# Editing a minibinder against an SgcJ/EcaC family oxidoreductase

The target is an SgcJ/EcaC family oxidoreductase from Saccharopolyspora.

Target sequence: MAVESNREAIERVVAEVQRTQRAKDAEGFLALFHPDALWTTAAGKVLIGFDAIAEFTRAVLPGASWDGEVTYEAVHVQFLRPDVAAVKVRQIYNSEGTEGAPTYVLTRESDGRWLVHVGQNTLVAS

Starting binder: SEFLSNADFARLARYFRRARRLYRRGDLDGAERVLDEAERDLAALAASNPDDPTDAIILEFFADEYALLRSLVRRRRRQ

Predicted structure:
Amino acid sequence: MAVESNREAIERVVAEVQRTQRAKDAEGFLALFHPDALWTTAAGKVLIGFDAIAEFTRAVLPGASWDGEVTYEAVHVQFLRPDVAAVKVRQIYNSEGTEGAPTYVLTRESDGRWLVHVGQNTLVAS
Amino acid sequence: SEFLSNADFARLARYFRRARRLYRRGDLDGAERVLDEAERDLAALAASNPDDPTDAIILEFFADEYALLRSLVRRRRRQ
């Protein structure tokens, strides 16, 4: 078995964000989060802590009728510390090509899992 | 949610998609007309006195999305 690099593990987290969002899988998405996570939606709604993020996600994601073709690409991974990474993400929201530019901060747990600690969604105005 | 149906959710989402499409094409007046319709519909849903906290979150979510897109329309109009 090959040992997965930290960069590969981080890219897998971003790929799992994509999978769970496409599947409208609220619990799968939430499993990626640190308990103390911070999230700001593209519209500027501030969610502090896992419970706030979970309440919002469970309300909105499963019933959504938006285009299920959202894509997420980790375009840059920068290690701020060996166990802290900033990730620039290119997000395409739908088949019409509306673009987002989220920033994530991921932290590595003692068991080696990388979790989303901070998520800042940003809608690209064009 | 006991107050908002899946059909209500889908309808509110369609307003956003329609308005965003018009915005991307440069039809800013069209986008604003769709957002006006969306906000009237949202207000009517809100006025039916939802008891469910989940429904309140959904209504606020769409209100925020419409406000974001309206701000983008107005900014582009000034350029």
């Amino acid at each position: 078995m090959a040992v997965e690099s930290n960069r590969e593990a981080i890219e897998r987290v971003v790929a799992e964000v994509q999978r769970t969002q496409r599947a409208k899988d609220a619990e799968g998405f939430l499993a990626l989060f640190h308990p103390d996570a911070l999230w700001t939606t593209a519209a500027g709604k501030v969610l502090i802590g896992f419970d706030a993020i979970a309440e919002f996600t469970r309300a909105v994601l499963p019933g959504a009728s938006w285009d299920g073709e959202v894509t997420y690409e980790a375009v840059h991974v920068q290690f701020l510390r060996p166990d802290v990474a900033a990730v620039k993400v290119r997000q395409i929201y739908n088949s019409e090509g509306t673009e987002g530019a989220p920033t994530y901060v991921l932290t590595r747990e003692s068991d080696g899992r990388w979790l989303v600690h901070v998520g800042q969604n940003t809608l690209v105005a064009s | 949610s006991e107050f908002l149906s899946n059909a209500d959710f889908a309808r509110l989402a369609r307003y956003f998609r329609r308005a965003r499409r018009l915005y991307r094409r440069g039809d800013l007046d069209g986008a604003e007309r769709v957002l006006d319709e969306a906000e009237r519909d949202l207000a009517a849903l809100a006025a039916s006195n939802p008891d469910d906290p989940t429904d309140a979150i959904i209504l606020e979510f769409f209100a925020d999305e419409y406000a974001l897109l309206r701000s983008l329309v107005r900014r582009r109009r000034r350029q």

All structures and effects described here are computer predictions, and none has been confirmed by experiment.

## Helix 3 and the target's helical face

Trial 1 made the edits I57L/E65V in the binder's helix 3, and the modelled interaction became much weaker than the starting design's. I57 had rested against target E55, F56 and A59, while E65 only grazed target A43. The variant could not be placed reliably on the target. Leucine branches farther from the backbone than isoleucine and may have fitted that patch poorly, but the loss of the glutamate could also have been responsible.

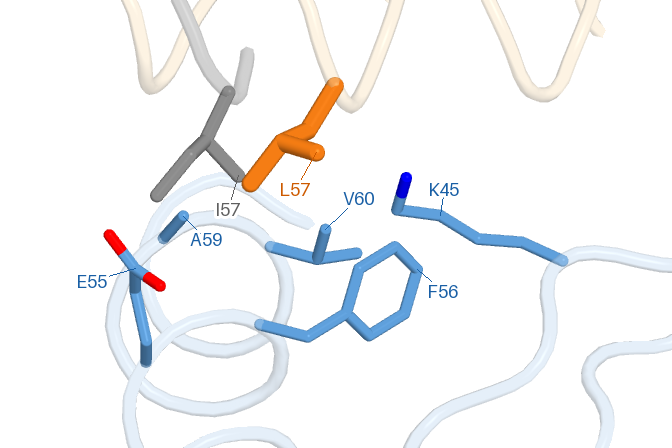
I57L near target K45, E55, F56, A59 and V60, with the old side chain in gray, the new one in orange and target residues in blue. In every panel, a dashed line is a polar contact in that particular model; the text counts only contacts that most of the models share.

## Helix 1 and the target's loops

In trial 2, R14Q in helix 1 was expected to enhance affinity. Neither arginine nor glutamine made a lasting contact with the target, so the contacts did not explain the gain. Removing a positive charge from an arginine-rich helix may have helped indirectly. This design became the incumbent, the best so far and the basis for further edits.

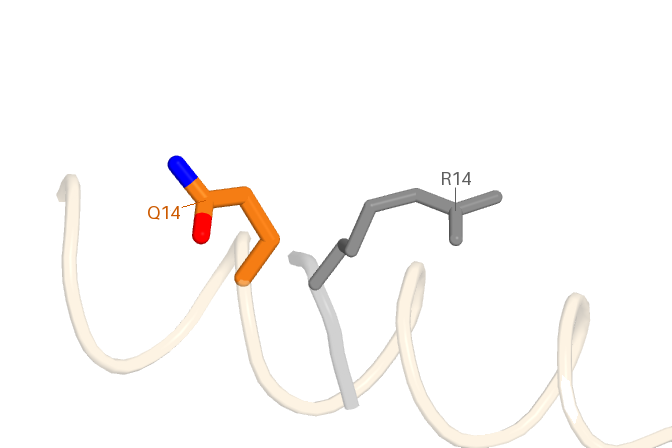
R14Q, with no target residue near enough to be drawn.

Trial 3 combined R17E/R20L/F61S, and predicted affinity fell sharply. In the incumbent, R17 formed a salt bridge with target D67 and leaned on target N94. R20 lay against target T98 and hydrogen-bonded to the backbone of target V124, while F61, in helix 3, covered target F56 and V60. The variant had no dependable binding position. It put an acid near an acid, removed a hydrogen-bond donor and gave up a ring, any of which might have hurt.

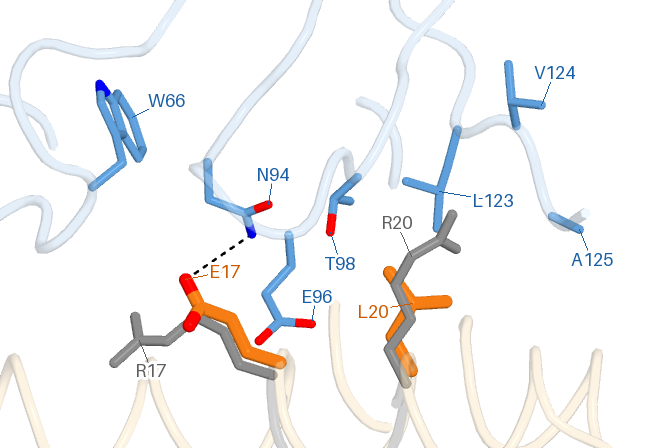
R17E and R20L among target W66, N94, E96, T98, L123 and V124.

R20K came alone in trial 4 and made the modelled interaction far weaker, leaving the binder's placement uncertain. Lysine preserves the positive charge, so charge alone was evidently not enough. Arginine's longer reach and flat, hydrogen-bonding tip probably suited the loop surface around target T98 and V124 better.

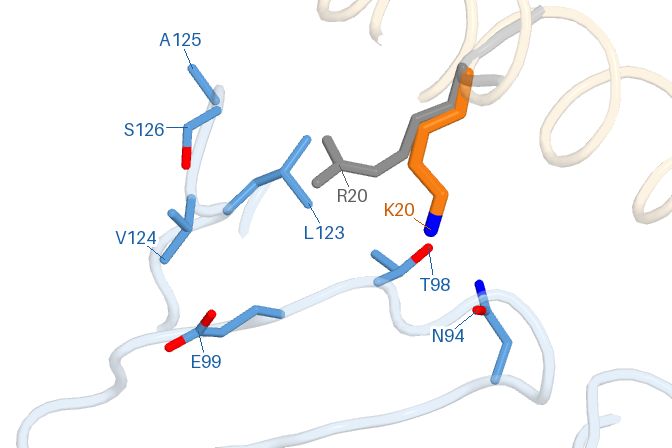
R20K laid onto the earlier design's pose, near target T98, E99, L123 and V124.

## The edges of the interface

Trial 5 tried R75S, near the end of helix 3, and was expected to reduce affinity greatly. R75 had only brushed target A125, yet the serine variant had no reliable docking position. So light a contact did not account for the loss. Serine's lower preference for helices may have mattered.

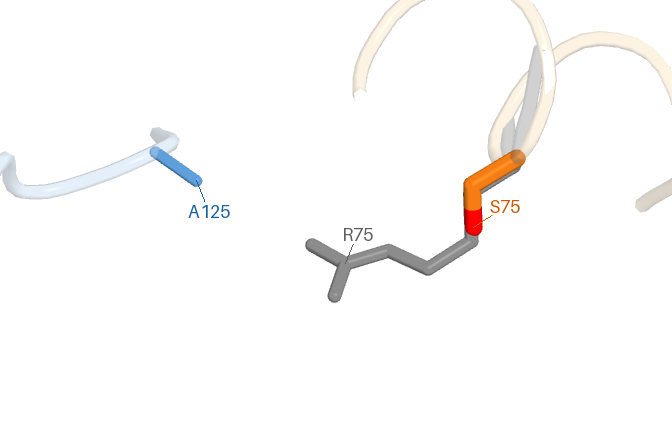
R75S laid onto the earlier design's pose, beside target A125.

With F62G/E65D in trial 6, the modelled interaction weakened greatly. F62 had made no consistent target contact, and E65 had just skimmed target A43, but the edited binder could not be positioned with confidence. Glycine and aspartate are both poor helix formers, so helix 3 itself may have suffered. This trial could not separate their effects.

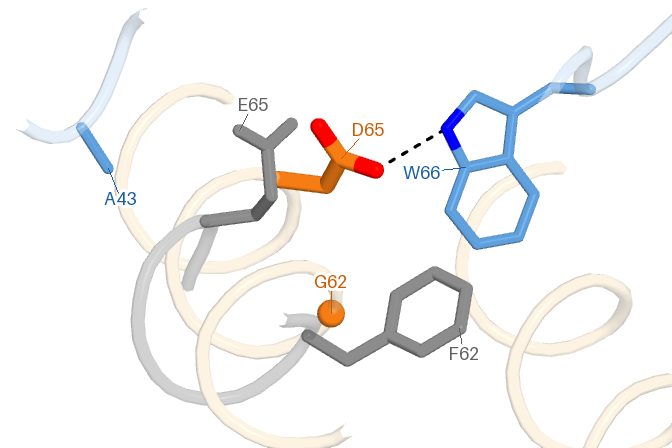
F62G and E65D, shown with target A43 and W66.

Trial 7 reversed a charge with E60R, and predicted affinity dropped steeply. Binder E60 had formed a salt bridge with K45, on a strand of the target. Arginine would replace that attraction with repulsion between positive side chains, a likely reason why no convincing complex emerged.

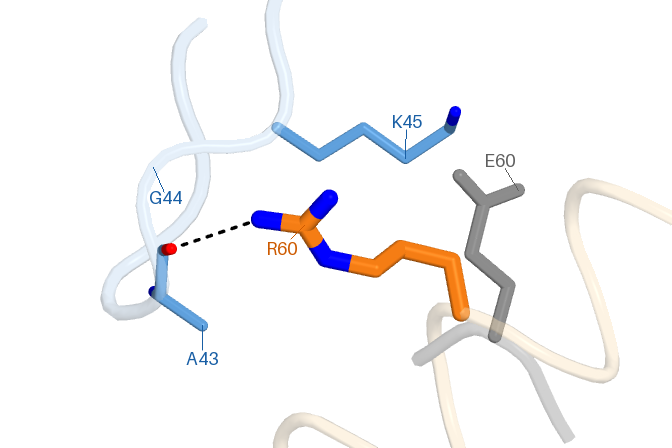
E60R next to target A43, G44 and K45.

The edits of trial 8, R17K/R20H/E65N, were expected to reduce affinity. K17 kept the salt bridge to target D67 and the contact with target N94, and N65 grazed target A43 as the glutamate had. H20 still lay against target T98 and now hydrogen-bonded to it, but lost arginine's bond to the backbone of target V124.

Elsewhere, binder Y23 gained a hydrogen bond to the backbone of target A125, while binder R24 lost one to that of target S126. Histidine's shorter reach may have shifted helix 1 along these loops, though no single edit could be blamed. The incumbent stayed.

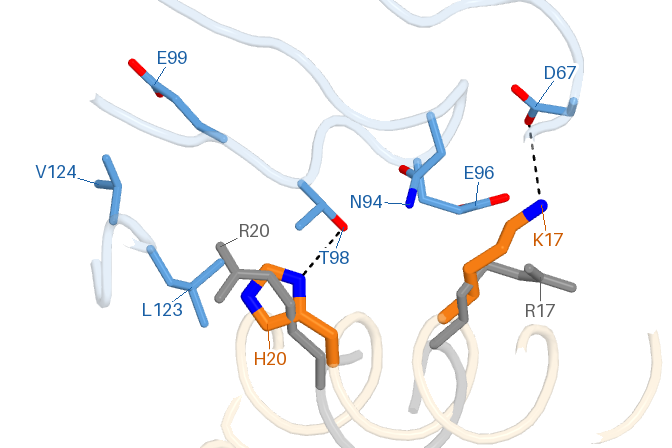
R17K and R20H near target D67, N94, T98 and V124.

In trial 9, D64E left the modelled interaction much weaker. Binder D64, in helix 3, had been in marginal contact with target A43 and K45, and the variant found no trustworthy position. Glutamate carries the same charge on a chain one carbon longer. Crowding was a possibility, but the contacts offered no clear explanation.

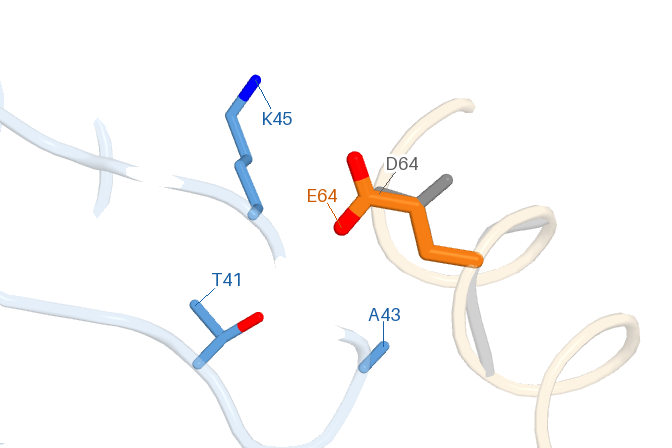
D64E laid onto the earlier design's pose, near target T41, A43 and K45.

## Helix 1 along the target's loops

Trial 10 introduced F9H/R17S, which was expected to enhance affinity greatly. F9 had sat against target V60 and G63. Histidine kept those contacts, reached target A64 and hydrogen-bonded to the backbone of target G63. S17 gave up the salt bridge and only skirted target D67. Meanwhile binder A13 settled against target S65, and binder Y23 bonded to the backbone of target A125.

A polar ring can satisfy exposed loop backbone in a way phenylalanine cannot, and the small serine may have let helix 1 lie closer. Neither edit was tested alone, and both were carried forward in the new incumbent.

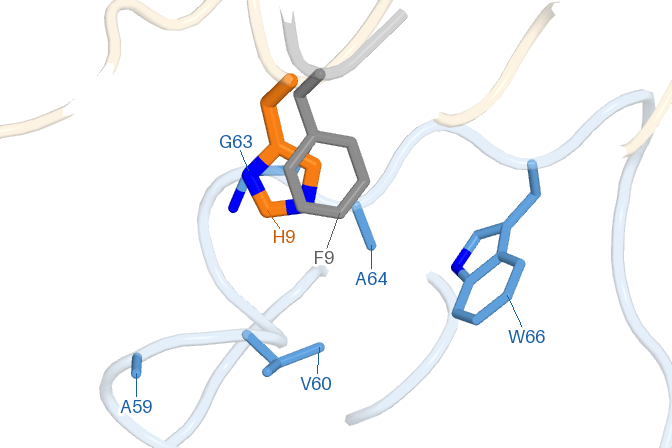
F9H against target V60, G63, A64 and W66.

Trial 11 paired R20K/L72M, and the modelled interaction got far weaker. R20 now rested on target T98 and L123, whereas lysine made only glancing contact with them and with target V124. In helix 3, M72 kept leucine's contact with target A125 and added target L123, but binder A13 came away from target S65. Since R20K had already done poorly alone, it was the likelier cause, and the effect of L72M remained unknown.

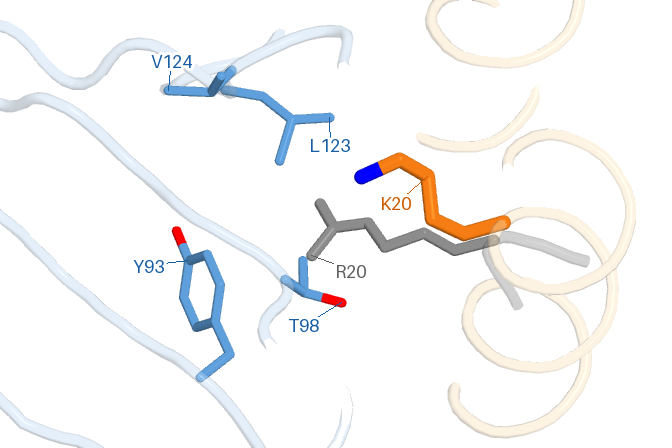
R20K near target Y93, T98, L123 and V124.

## The middle of helix 3

A large loss of predicted affinity followed L68Y in trial 12. Binder L68 had nestled against target A42, A43 and L123, a patch of small and aliphatic side chains. With tyrosine, the binder's position became uncertain. A rigid ring tipped with a hydroxyl was probably too bulky for a spot that leucine filled comfortably.

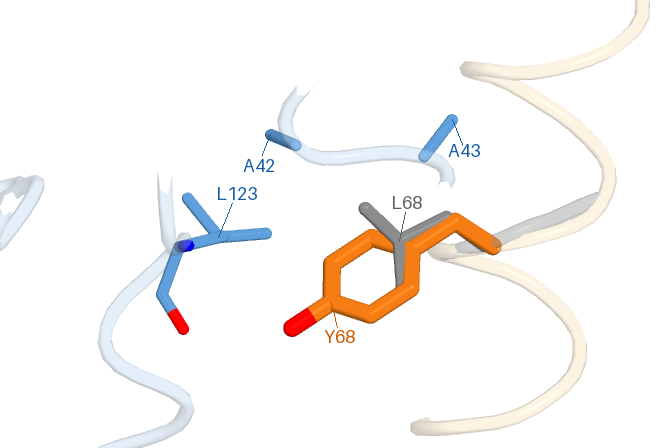
L68Y laid onto the earlier design's pose, facing target A42, A43 and L123.

Trial 13 tested E65D on its own, and it was expected to reduce affinity severely. E65 had only a faint contact with target A43, yet shortening it left no credible complex. The contacts did not explain this, though glutamate may have supported the helix better. This edit could have been enough to cause the loss in trial 6.

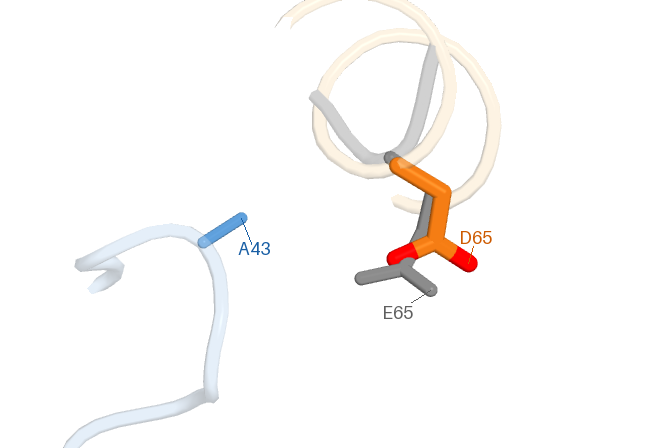
E65D laid onto the earlier design's pose, beside target A43.

F61L, in trial 14, weakened the modelled interaction substantially. The phenylalanine had lain across target F56 and V60, and the leucine variant could not be docked reliably. Leucine is also hydrophobic, which suggested that this patch depended on shape, perhaps a flat ring, more than on greasiness alone.

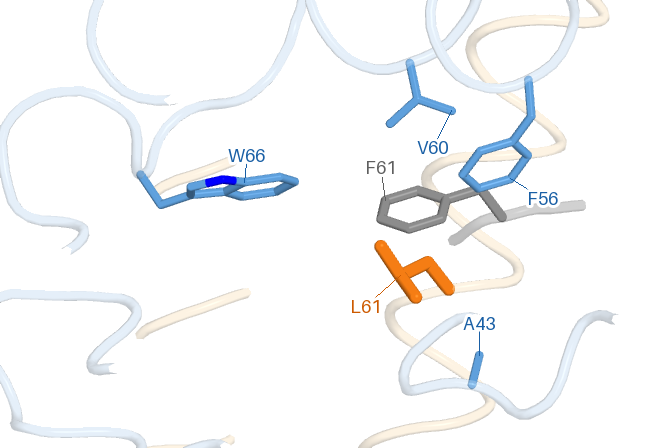
F61L near target A43, F56, V60 and W66.

## Contacts across both helices

Trial 15 brought together R24N/L68F, and predicted affinity fell a long way. R24, in helix 1, had hydrogen-bonded to the backbone of target E96, G97 and S126, while the shorter asparagine held no lasting contact. F68 still met target A43 and L123 but no longer target A42. Binder A13 also parted from target S65, and binder R20 from target L123. As with tyrosine, a ring at position 68 may have pushed the surfaces apart, although the lost hydrogen bonds could have contributed.

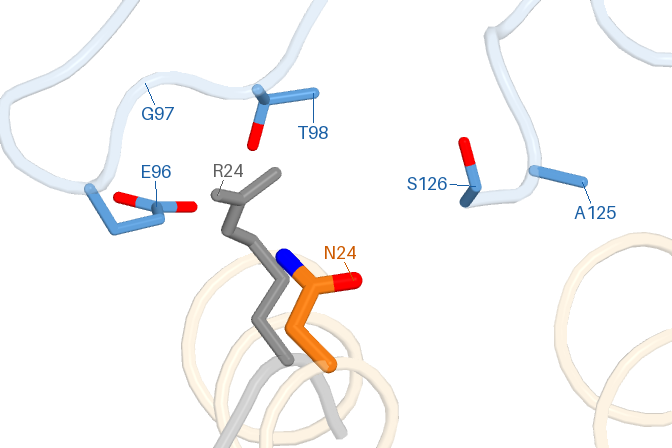
R24N near target E96, G97, T98, A125 and S126.

The pair R20Y/F61I in trial 16 was expected to reduce affinity greatly. It replaced the arginine lying on target T98 and L123 and the ring covering target F56 and V60, and no well-defined complex resulted. Tyrosine lacks arginine's flexibility and charge, and isoleucine lacks a flat face. Both edits echoed earlier losses, so either could have been responsible.

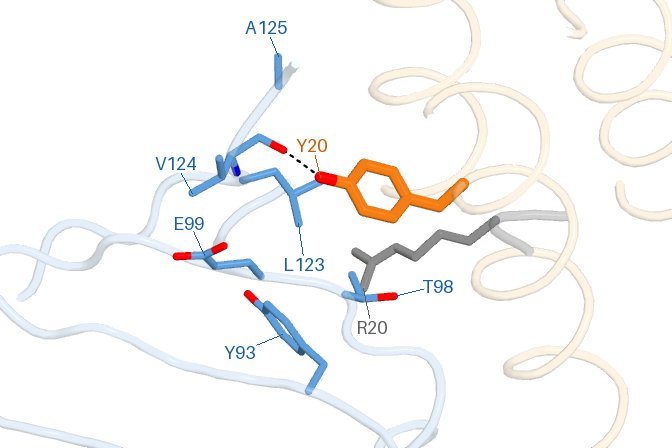
R20Y among target Y93, T98, E99, L123 and V124.

Trial 17 made R24V/P53R/F61H, and the modelled interaction got stronger. V24 gave up arginine's backbone hydrogen bonds and only brushed target E96, but neighboring binder R25 formed a salt bridge with that glutamate. In helix 3, where P53 had made no regular contact, R53 lay against target E55 and formed a salt bridge with it. H61 kept the contacts with target F56 and V60.

The new charge pairs plausibly outweighed the lost bonds, and histidine retained the flat ring that serine, leucine and isoleucine lacked. No individual edit could be credited, and the whole set entered the new incumbent.

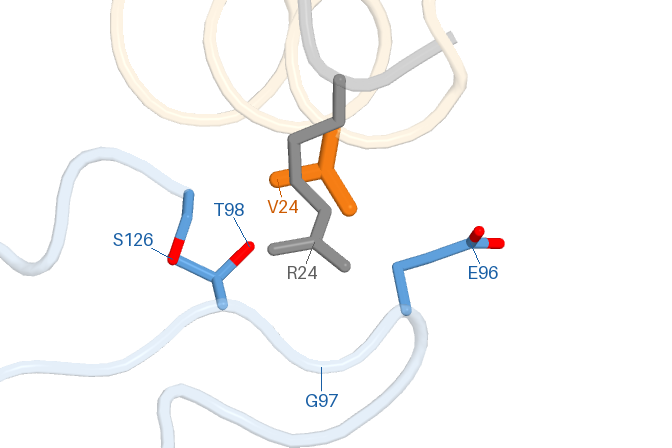
R24V near target E96, G97, T98 and S126.

## What this target wants from a binder

The best design overall came from trial 17 and carried F9H/R14Q/R17S/R24V/P53R/F61H. Its predicted interface was confident, and its modelled interaction was much stronger than the starting design's.

Final binder: SEFLSNADHARLAQYFSRARRLYVRGDLDGAERVLDEAERDLAALAASNPDDRTDAIILEHFADEYALLRSLVRRRRRQ

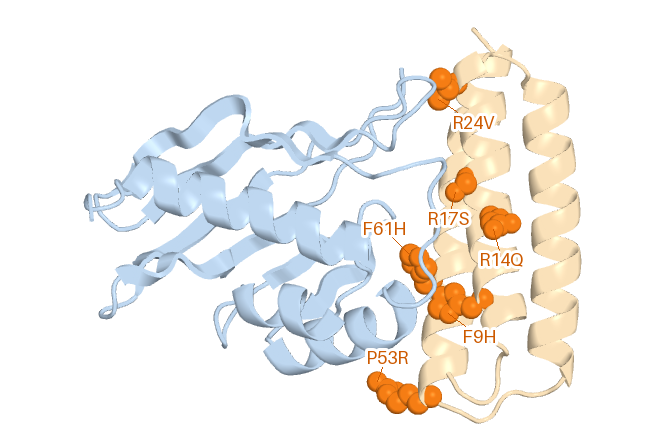
The final complex, with the target in pale blue, the binder in pale orange and side chains that differ from the start as orange spheres.

On helix 3, the predictions favored a close fit to the target's nonpolar patches. Binder T54, I57 and I58 gathered around target A59, and position 61 did best with a flat ring, phenylalanine or histidine, over target F56 and V60. Leucines at binder positions 68 and 72 covered target A43, L123 and A125. Complementary charges flanked these contacts, with binder E60 facing target K45 and binder R53 facing target E55.

On helix 1, the predictions favored side chains able to meet loop backbone. In the final design, binder H9 lay against target V60 and G63, while small A13 and S17 sat by target S65, with the serine bonding to its backbone. Binder R20 and Y23 bonded to the backbone of target E99 and A125, respectively, and binder R21 and R25 paired with target D67 and E96. The original arginines at positions 14, 17 and 24 were replaceable.

The predictions argued against replacing binder R20, reversing the charge at position 60, putting an aliphatic side chain at 61 or putting a ring at 68. They also favored keeping binder D64, E65 and R75, where single edits were costly even though the original residues hardly met the target.